The target, a PTS sugar transporter subunit IIA from Acidobacteriota: MNGNGLETRLSRILDAECVRLGFRAATPDDAVERLLGPVLIREGFPPEAAASALEAIRNRERAGSTIVGNVALPHARVAGLKRIVASIGLNAEGVFESGPLATRVVLTFASPERATVEHLRFLAQVAQIFRADDVVPALLAAAGSGPGEVLEVLRARERA

The starting binder, a nanobody: QVQLQESGGGLVQAGGSLRLSCAASGTLDNVDEEGWYRQAPGKEREFVAAIDSGGKLTYADSVKGRFTISRDNAKNTVYLQMNSLKPEDTAVYYCAVRILNPPLGVSTLYWGQGTQVTVSS

Folding the sequences together gives this model.
Amino acid sequence: MNGNGLETRLSRILDAECVRLGFRAATPDDAVERLLGPVLIREGFPPEAAASALEAIRNRERAGSTIVGNVALPHARVAGLKRIVASIGLNAEGVFESGPLATRVVLTFASPERATVEHLRFLAQVAQIFRADDVVPALLAAAGSGPGEVLEVLRARERA
Amino acid sequence: QVQLQESGGGLVQAGGSLRLSCAASGTLDNVDEEGWYRQAPGKEREFVAAIDSGGKLTYADSVKGRFTISRDNAKNTVYLQMNSLKPEDTAVYYCAVRILNPPLGVSTLYWGQGTQVTVSS
């Protein structure tokens, strides 16, 4: 049987509620909480389980932050998830209030605890999309038209 | 893996100077950027200074003109010279190193454990 049935395509995992325009955060930890906290609650996590999942991502971030170009990718595998969940924050003027590079996109995601292969496959696909020099400019331009247009840009880049 | 150890923190009077060191060990292939961050009590961690693989220097506005980052490649050590220190510079200072992973196309940013800097008035 091919795969384990987990969706790993970014445009299928994100929905319009998980695209935050004009997003500002002080740090990656703040970004993770504000971007992914609501998603975990929507997935049915009790508040304690959501807090534990966010802490797992923050601990993973402290052990070594994942980045592609100028896009921050806080991520972890966490207990209790049945599918990969993701959220993205964008701001043409920068998503962090301070930093060595103007990070304009934060994409944070979490995967089921035992879905190691799917987690790495998702990470590699995200890296492939964001490695192209023109993807962040295209996303920022699309943000002027709304979250739906951002999702359409991502869909177009998944096959490119 | 990369391990980072900060040193040189301490207590200093306002107007004084300190020099922080960050010694790196482990696998240091594909270093892209090295830098310093700080976190004051009750606040979020903030950027201070960085030096990239090409030697480009970047500073936070709050420290420009007072702090200087430098690198000694022979010792795998990055320094932060802090002059004209102010009480608002009081924080735990963290060293960070960004390592490229070319096959996967991502980078990893590693952190030290921090060194306390306290500036009294």
């Amino acid at each position: 049987m091919n795969g384990n049935g987990l969706e790993t395509r970014l445009s299928r995992i994100l929905d319009a509620e998980c695209v935050r325009l004009g997003f500002r955060a002080a740090t990656p930890d703040d970004a993770v909480e504000r971007l992914l906290g609501p998603v975990l609650i929507r997935e049915g996590f009790p508040p304690e389980a959501a807090a534990s999942a966010l802490e797992a991502i923050r601990n993973r971030e402290r052990a070594g932050s994942t980045i592609v170009g100028n896009v921050a990718l806080p991520h972890a595998r966490v207990a209790g998830l049945k599918r990969i969940v993701a959220s993205i924050g964008l701001n043409a003027e920068g998503v962090f209030e301070s930093g060595p590079l103007a990070t304009r996109v934060v994409l944070t995601f979490a995967s089921p605890e035992r879905a190691t292969v799917e987690h790495l496959r998702f990470l590699a696909q995200v890296a492939q999309i964001f490695r192209a020099d023109d993807v962040v400019p295209a996303l920022l331009a699309a943000a002027g038209s709304g979250p739906g247009e951002v999702l359409e840009v991502l869909r177009a880049r998944e096959r490119a | 893996q990369v391990q980072l150890q900060e040193s040189g923190g301490g207590l200093v009077q306002a107007g004084g100077s300190l020099r922080l060191s960050c010694a790196a060990s482990g696998t240091l292939d594909n270093v892209d950027e090295e830098g310093w961050y700080r976190q004051a009590p009750g606040k979020e961690r903030e950027f201070v200074a960085a030096i990239d693989s090409g030697g480009k220097l970047t500073y936070a506005d709050s420290v420009k003109g007072r702090f200087t980052i430098s690198r000694d490649n022979a010792k795998n050590t990055v320094y932060l010279q802090m002059n004209s220190l102010k009480p608002e510079d009081t924080a735990v200072y963290y060293c960070a190193v960004r390592i490229l992973n070319p096959p996967l196309g991502v980078s990893t940013l590693y952190w030290g454990q921090g060194t306390q800097v306290t500036v009294s008035s």

Residues are numbered sequentially along each chain, without an antibody scheme. In the starting complex, the binder's CDR3 loop formed backbone hydrogen bonds with the target strand running from Ser65 to Ile67. The binder's framework lay against target loop residues Ser98 to Pro100, and against Ala26 and Thr27. All structures and changes in binding were predicted by computer, and none was measured.

## Variant 1: V106L+T108R

In CDR3, Val106 rested against target Thr66 and Val68, and Thr108 against target Gly64. The double mutant ranked lower than the starting design. It could not be placed reliably on the target, leaving each mutation's role unclear.

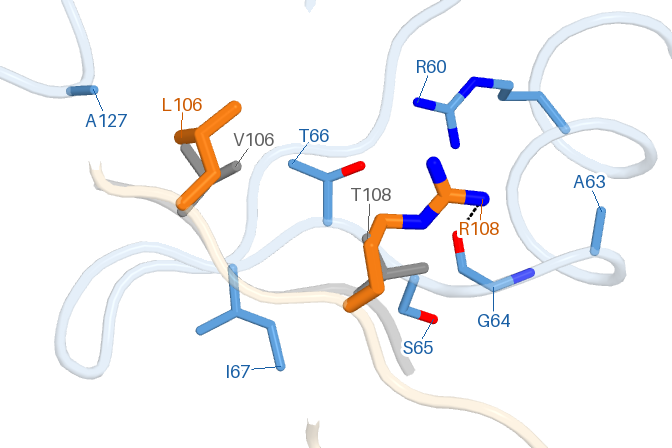
V106L+T108R near target Gly64, Thr66 and Ile67, with old side chains gray, new ones orange and target residues blue. In every panel, a dashed line is a polar contact in that particular model; the text goes by what most predictions agree on, which may be fewer bonds.

## Variant 2: V106P

Proline replaced the same valine beside target Thr66 and Val68. The modelled interaction got weaker, and no dependable pose emerged. Proline's ring restricts the backbone and may have disturbed the adjacent strand pairing.

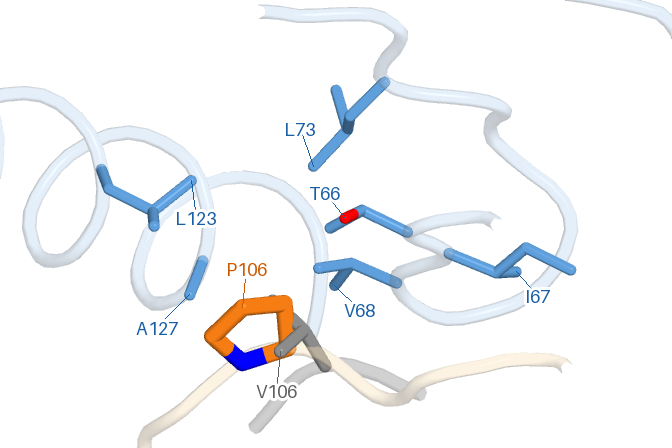
V106P beside target Thr66, Ile67 and Val68.

## Variant 3: V106L

Leucine was next substituted alone for the valine touching target Thr66 and Val68. This was predicted to impair binding. The pose was uncertain, but valine's compact, beta-branched shape may suit an extended backbone better.

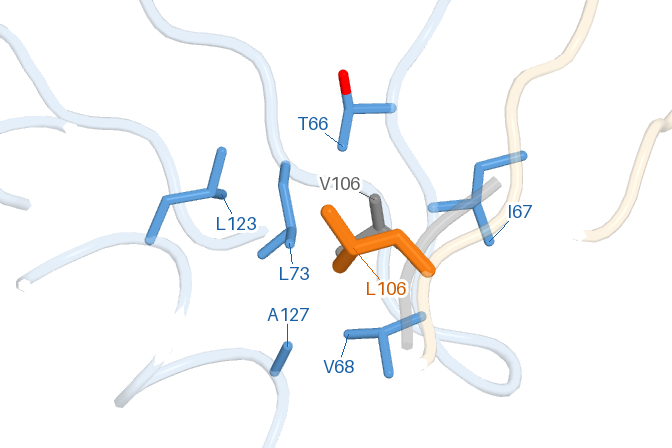
V106L with target Thr66, Val68 and Leu123.

## Variant 4: L104F

Leu104 of CDR3, which grazed target Leu123, Ala124, Ala127 and Arg131, became phenylalanine. The variant ranked lower and had no well-defined placement. A rigid aromatic ring may have been too bulky here.

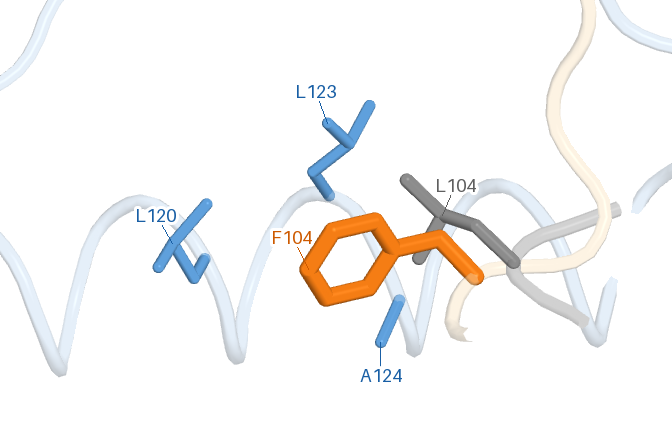
L104F near target Leu120, Leu123 and Ala124.

## Variant 5: L100F

Phenylalanine replaced Leu100, a CDR3 residue without consistent target contact. The mutation was predicted to improve binding, and this variant became the incumbent, the best design so far. Phe100 made no consistent contact either, so any explanation, such as an altered loop shape, is conjecture.

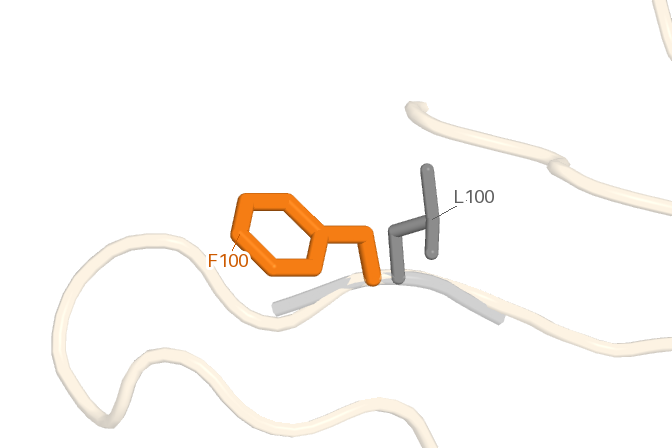
L100F, with no target residue near enough to show.

## Variant 6: L104V

Binder Leu104, now lightly touching target Leu123, Ala124 and Ala127, was shortened to valine. The change was predicted to be tolerated, ranking about level with the incumbent, which was retained. Valine settled against target Leu123, suggesting that leucine's extra length was dispensable.

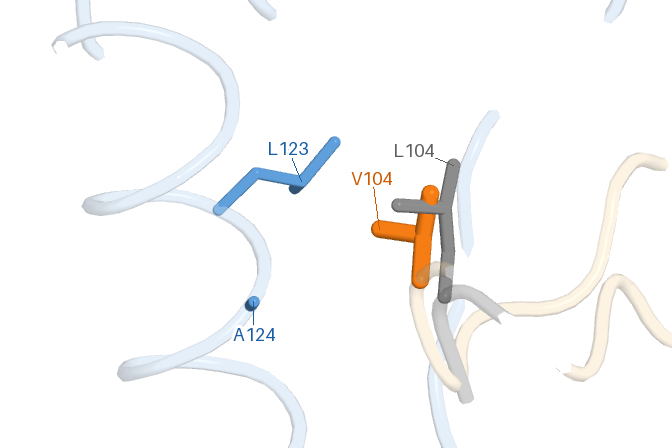
L104V beside target Leu123 and Ala124.

## Variant 7: G105I

Gly105 of CDR3, which skimmed target Val68, Ala127 and Arg131, became isoleucine. The modelled interface deteriorated sharply, with no reliable pose. The loop may need glycine's small size or its access to unusual backbone angles.

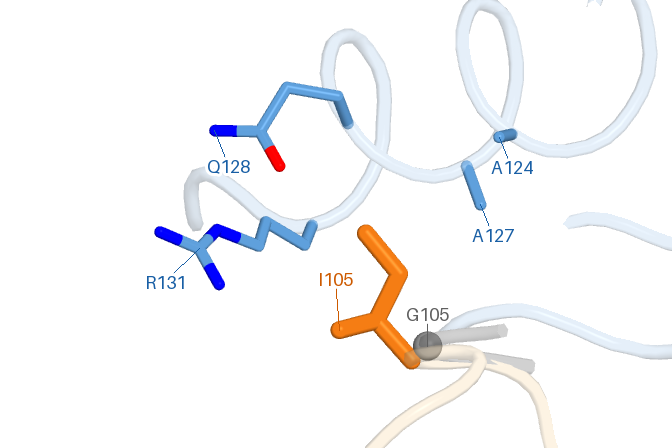
G105I near target Ala127, Gln128 and Arg131.

## Variant 8: S107W

Binder Ser107, which lay against target Ile67 and paired with its backbone, became tryptophan. This was predicted to be damaging. The pairing survived and tryptophan also reached target Val68, but binder Arg98 lost its hydrogen bond to the target Gly69 backbone. The large ring may have displaced that arginine.

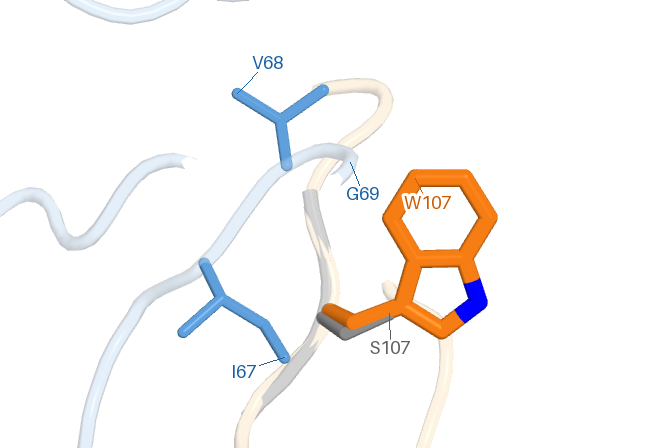
S107W alongside target Ile67, Val68 and Gly69.

## Variant 9: E33L

In CDR1, leucine replaced Glu33, which had no stable target contact. The modelled interaction got stronger, and the mutation was kept. Leu33 brushed target Leu101, which binder Phe47 now also contacted, although binder Arg98 lost its bond to target Gly69. Exchanging a charge for a hydrocarbon probably suited this nonpolar patch.

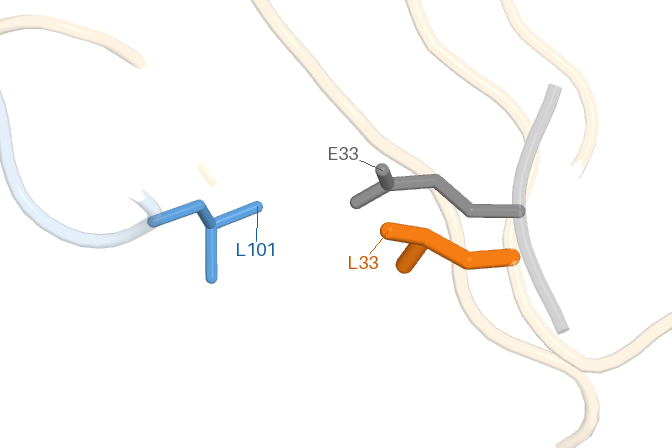
E33L beside target Leu101.

## Variant 10: D52S+L104T

Asp52 of CDR2 had no persistent contact, while binder Leu104 only grazed target Ala124, Ala127 and Arg131. Together the mutations were predicted to be advantageous, and both were carried forward.

Ser52 still lacked a partner, and Thr104 touched the target only lightly. Elsewhere, binder Leu33 settled onto target Pro100 and Leu101, and binder Tyr37 gained a hydrogen bond to the target Ser98 backbone, while some other contacts lapsed. Better seating on this target loop may explain the gain, but neither mutation can be credited alone.

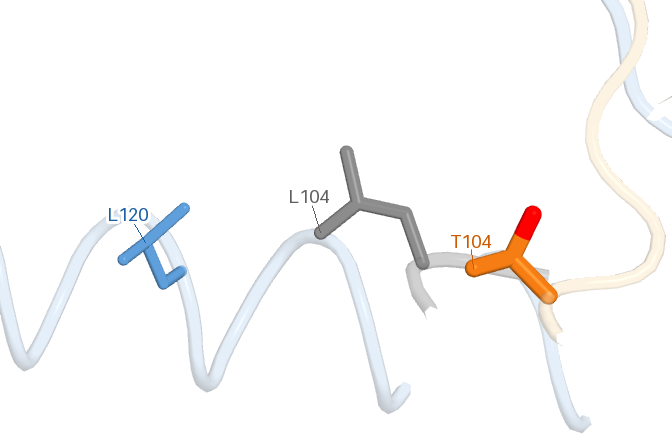
L104T near target Leu120.

## Variant 11: L33F+S107D

Binder Leu33 covered target Pro100 and Leu101, and binder Ser107 paired with target Ile67. Mutating both was predicted to impair binding severely. Asp107 kept the pairing, but the pose shifted, Phe33 found no lasting contact, and binder Tyr37 lost its hydrogen bonds to the target loop. Either the added bulk or the negative charge could have been responsible.

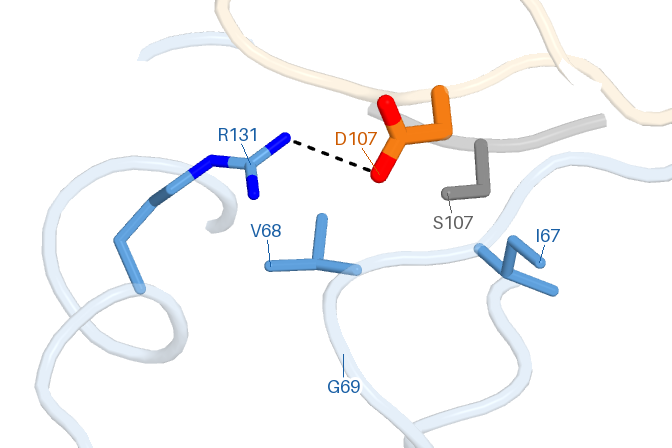
S107D with target Ile67, Val68, Gly69 and Arg131.

## Variant 12: S107Y

Tyrosine replaced binder Ser107, the backbone partner of target Ile67. The variant ranked far lower. The pairing held, but binder Leu33 left target Pro100 and Leu101, and binder Tyr37 lost its bond to target Ser98. As with tryptophan, accommodating a ring seemed to cost contacts elsewhere.

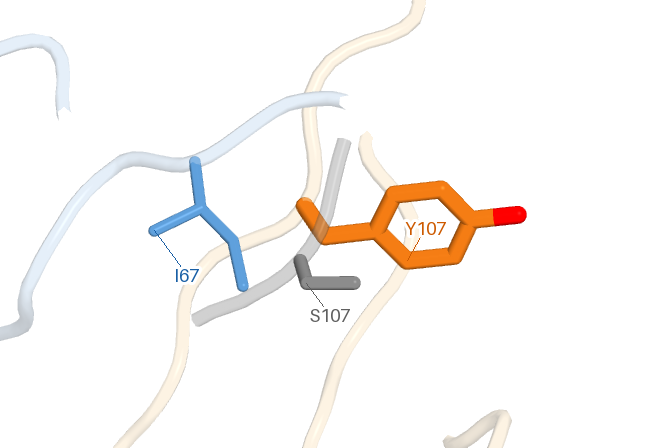
S107Y beside target Ile67.

## Variant 13: L109G

Leu109 of CDR3 bridged target Ile67 and Leu101 while its backbone paired with target Ser65. With glycine there, the modelled interaction got much weaker. The backbone bond remained, but the bridge vanished and binder Leu33 lost its hold on the target loop. Leucine probably tied the two nonpolar surfaces together.

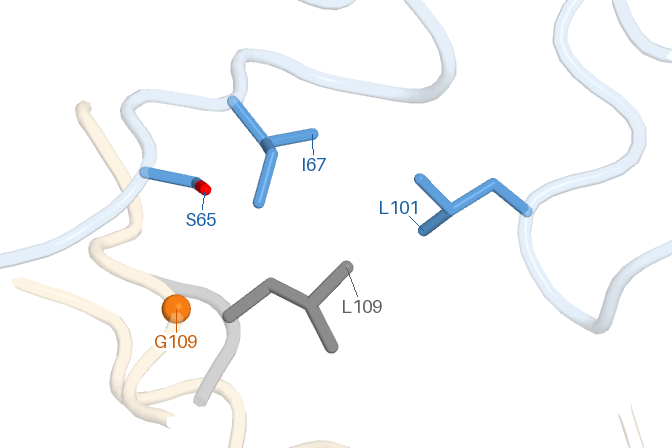
L109G among target Ser65, Ile67 and Leu101.

## Variant 14: V106M+T108M

Methionines replaced binder Val106 and Thr108, which touched target Val68 and Gly64, respectively. The pair was predicted to be highly damaging. Both reached more of the target, Met106 extending to target Leu123 and Ala127, yet binder Tyr37 lost its hydrogen bonds to target Ser98 and Leu101. The added packing apparently did not compensate.

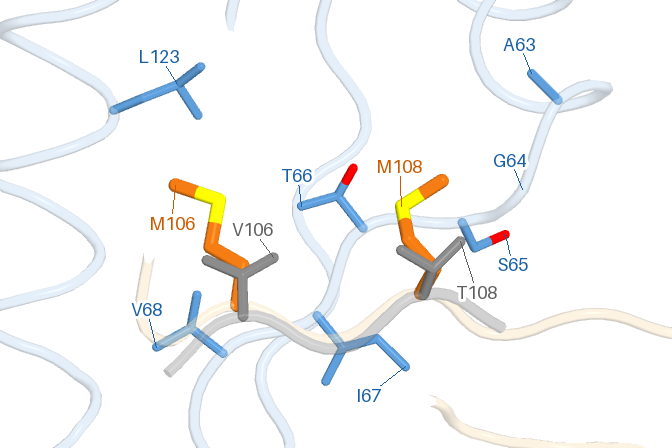
V106M+T108M along target Ala63 to Val68, with target Leu123.

## Variant 15: S107R

Binder Ser107, still paired with target Ile67, became arginine. The modelled interface improved, making this the incumbent. Arg107 kept the same backbone bond and added no contact, so the contacts do not explain the gain. A flexible side chain may be easier to accommodate here than an aromatic ring.

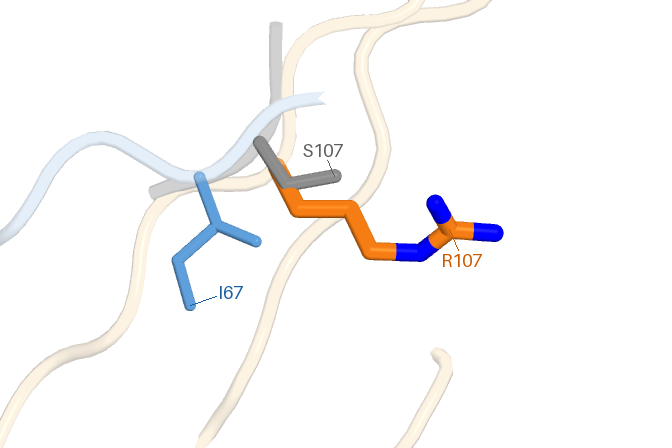
S107R beside target Ile67.

## Variant 16: L33G+T108P

Binder Leu33 sat on target Pro100 and Leu101, and binder Thr108 on target Gly64. The double mutant ranked far below the incumbent. In a shifted pose, Gly33 scarcely reached target Leu101, Pro108 had no regular contact, and binder Arg45 lost its salt bridge to target Glu97. Lost nonpolar packing, a constrained backbone or both may have contributed.

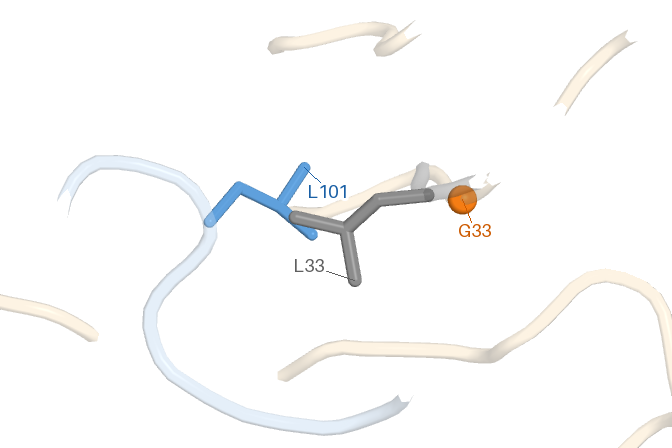
L33G near target Leu101, with the old binder superimposed on the new pose.

## Variant 17: Y110L

Tyr110 of CDR3, lying against target Ala63 and Gly64, became leucine. The modelled interface deteriorated markedly. Leucine made only glancing contact with those residues, suggesting that a flat ring covers their small surfaces better.

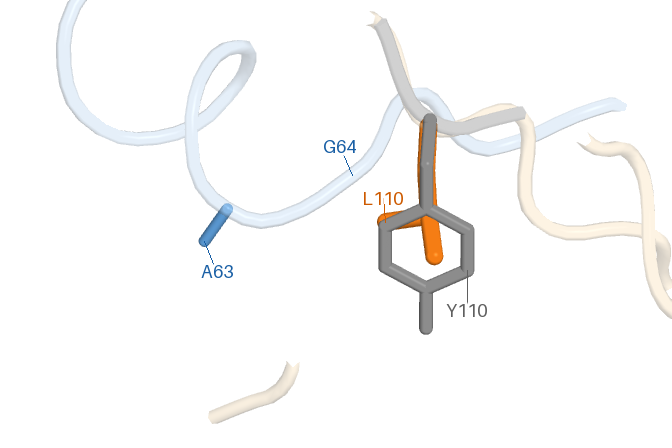
Y110L beside target Ala63 and Gly64.

## Variant 18: A50R

Arginine replaced Ala50 of CDR2, which just reached target Pro100. The mutation was predicted to impair binding greatly. No trustworthy pose was obtained, but a long, charged side chain plausibly crowded the nonpolar patch.

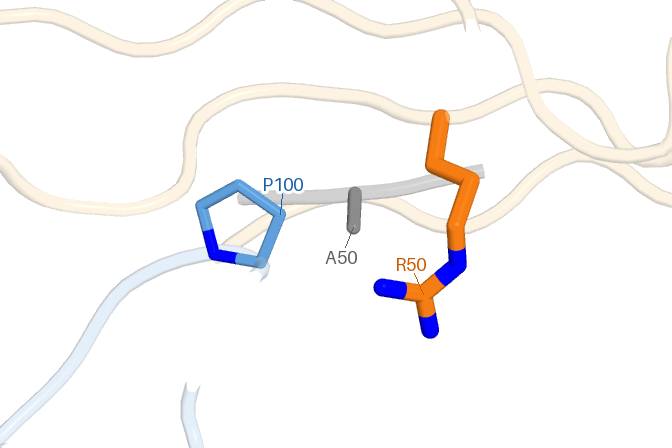
A50R near target Pro100.

## What the predictions favor

The best design was variant 15, which carried E33L+D52S+L100F+L104T+S107R and ranked far higher than the start, with a confidently predicted interface.

Its sequence: QVQLQESGGGLVQAGGSLRLSCAASGTLDNVDLEGWYRQAPGKEREFVAAISSGGKLTYADSVKGRFTISRDNAKNTVYLQMNSLKPEDTAVYYCAVRIFNPPTGVRTLYWGQGTQVTVSS

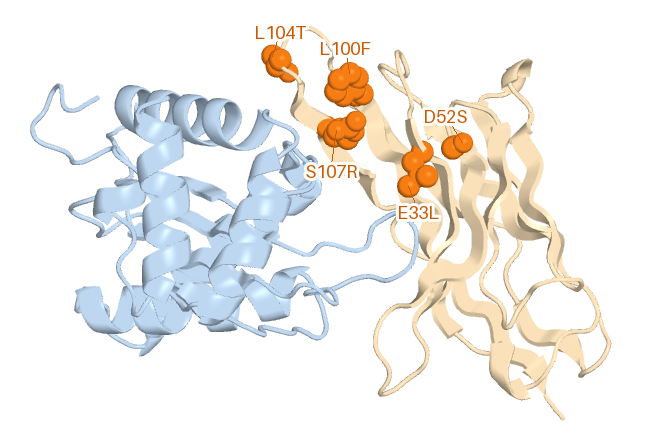
The final complex, with the target pale blue, the binder pale orange and side chains that differ from the start as orange spheres.

The predictions favor a binder that holds the target's strand and loop together. Along the strand, binder positions 107 and 109 pair with the backbones of target Ile67 and Ser65. The preferred CDR3 residues are glycine at 105, compact valine at 106, arginine at 107, a bridging leucine at 109 and aromatic tyrosine at 110. Phenylalanine is favored at binder position 100 despite lacking steady contact.

At the loop, target Pro100 and Leu101 favor a medium-sized nonpolar residue at binder position 33. The framework, never mutated here, supplies hydrogen bonds from Tyr37, a salt bridge from Arg45 and aromatic packing from Phe47 and Trp111.

In the binder, the predictions disfavor aromatic rings at 104 and 107, bulk at 105, proline or longer side chains at 106, arginine at 50, and smaller residues at 109 or 110. They also disfavor extra CDR3 contacts that come at the expense of the hold on the target loop.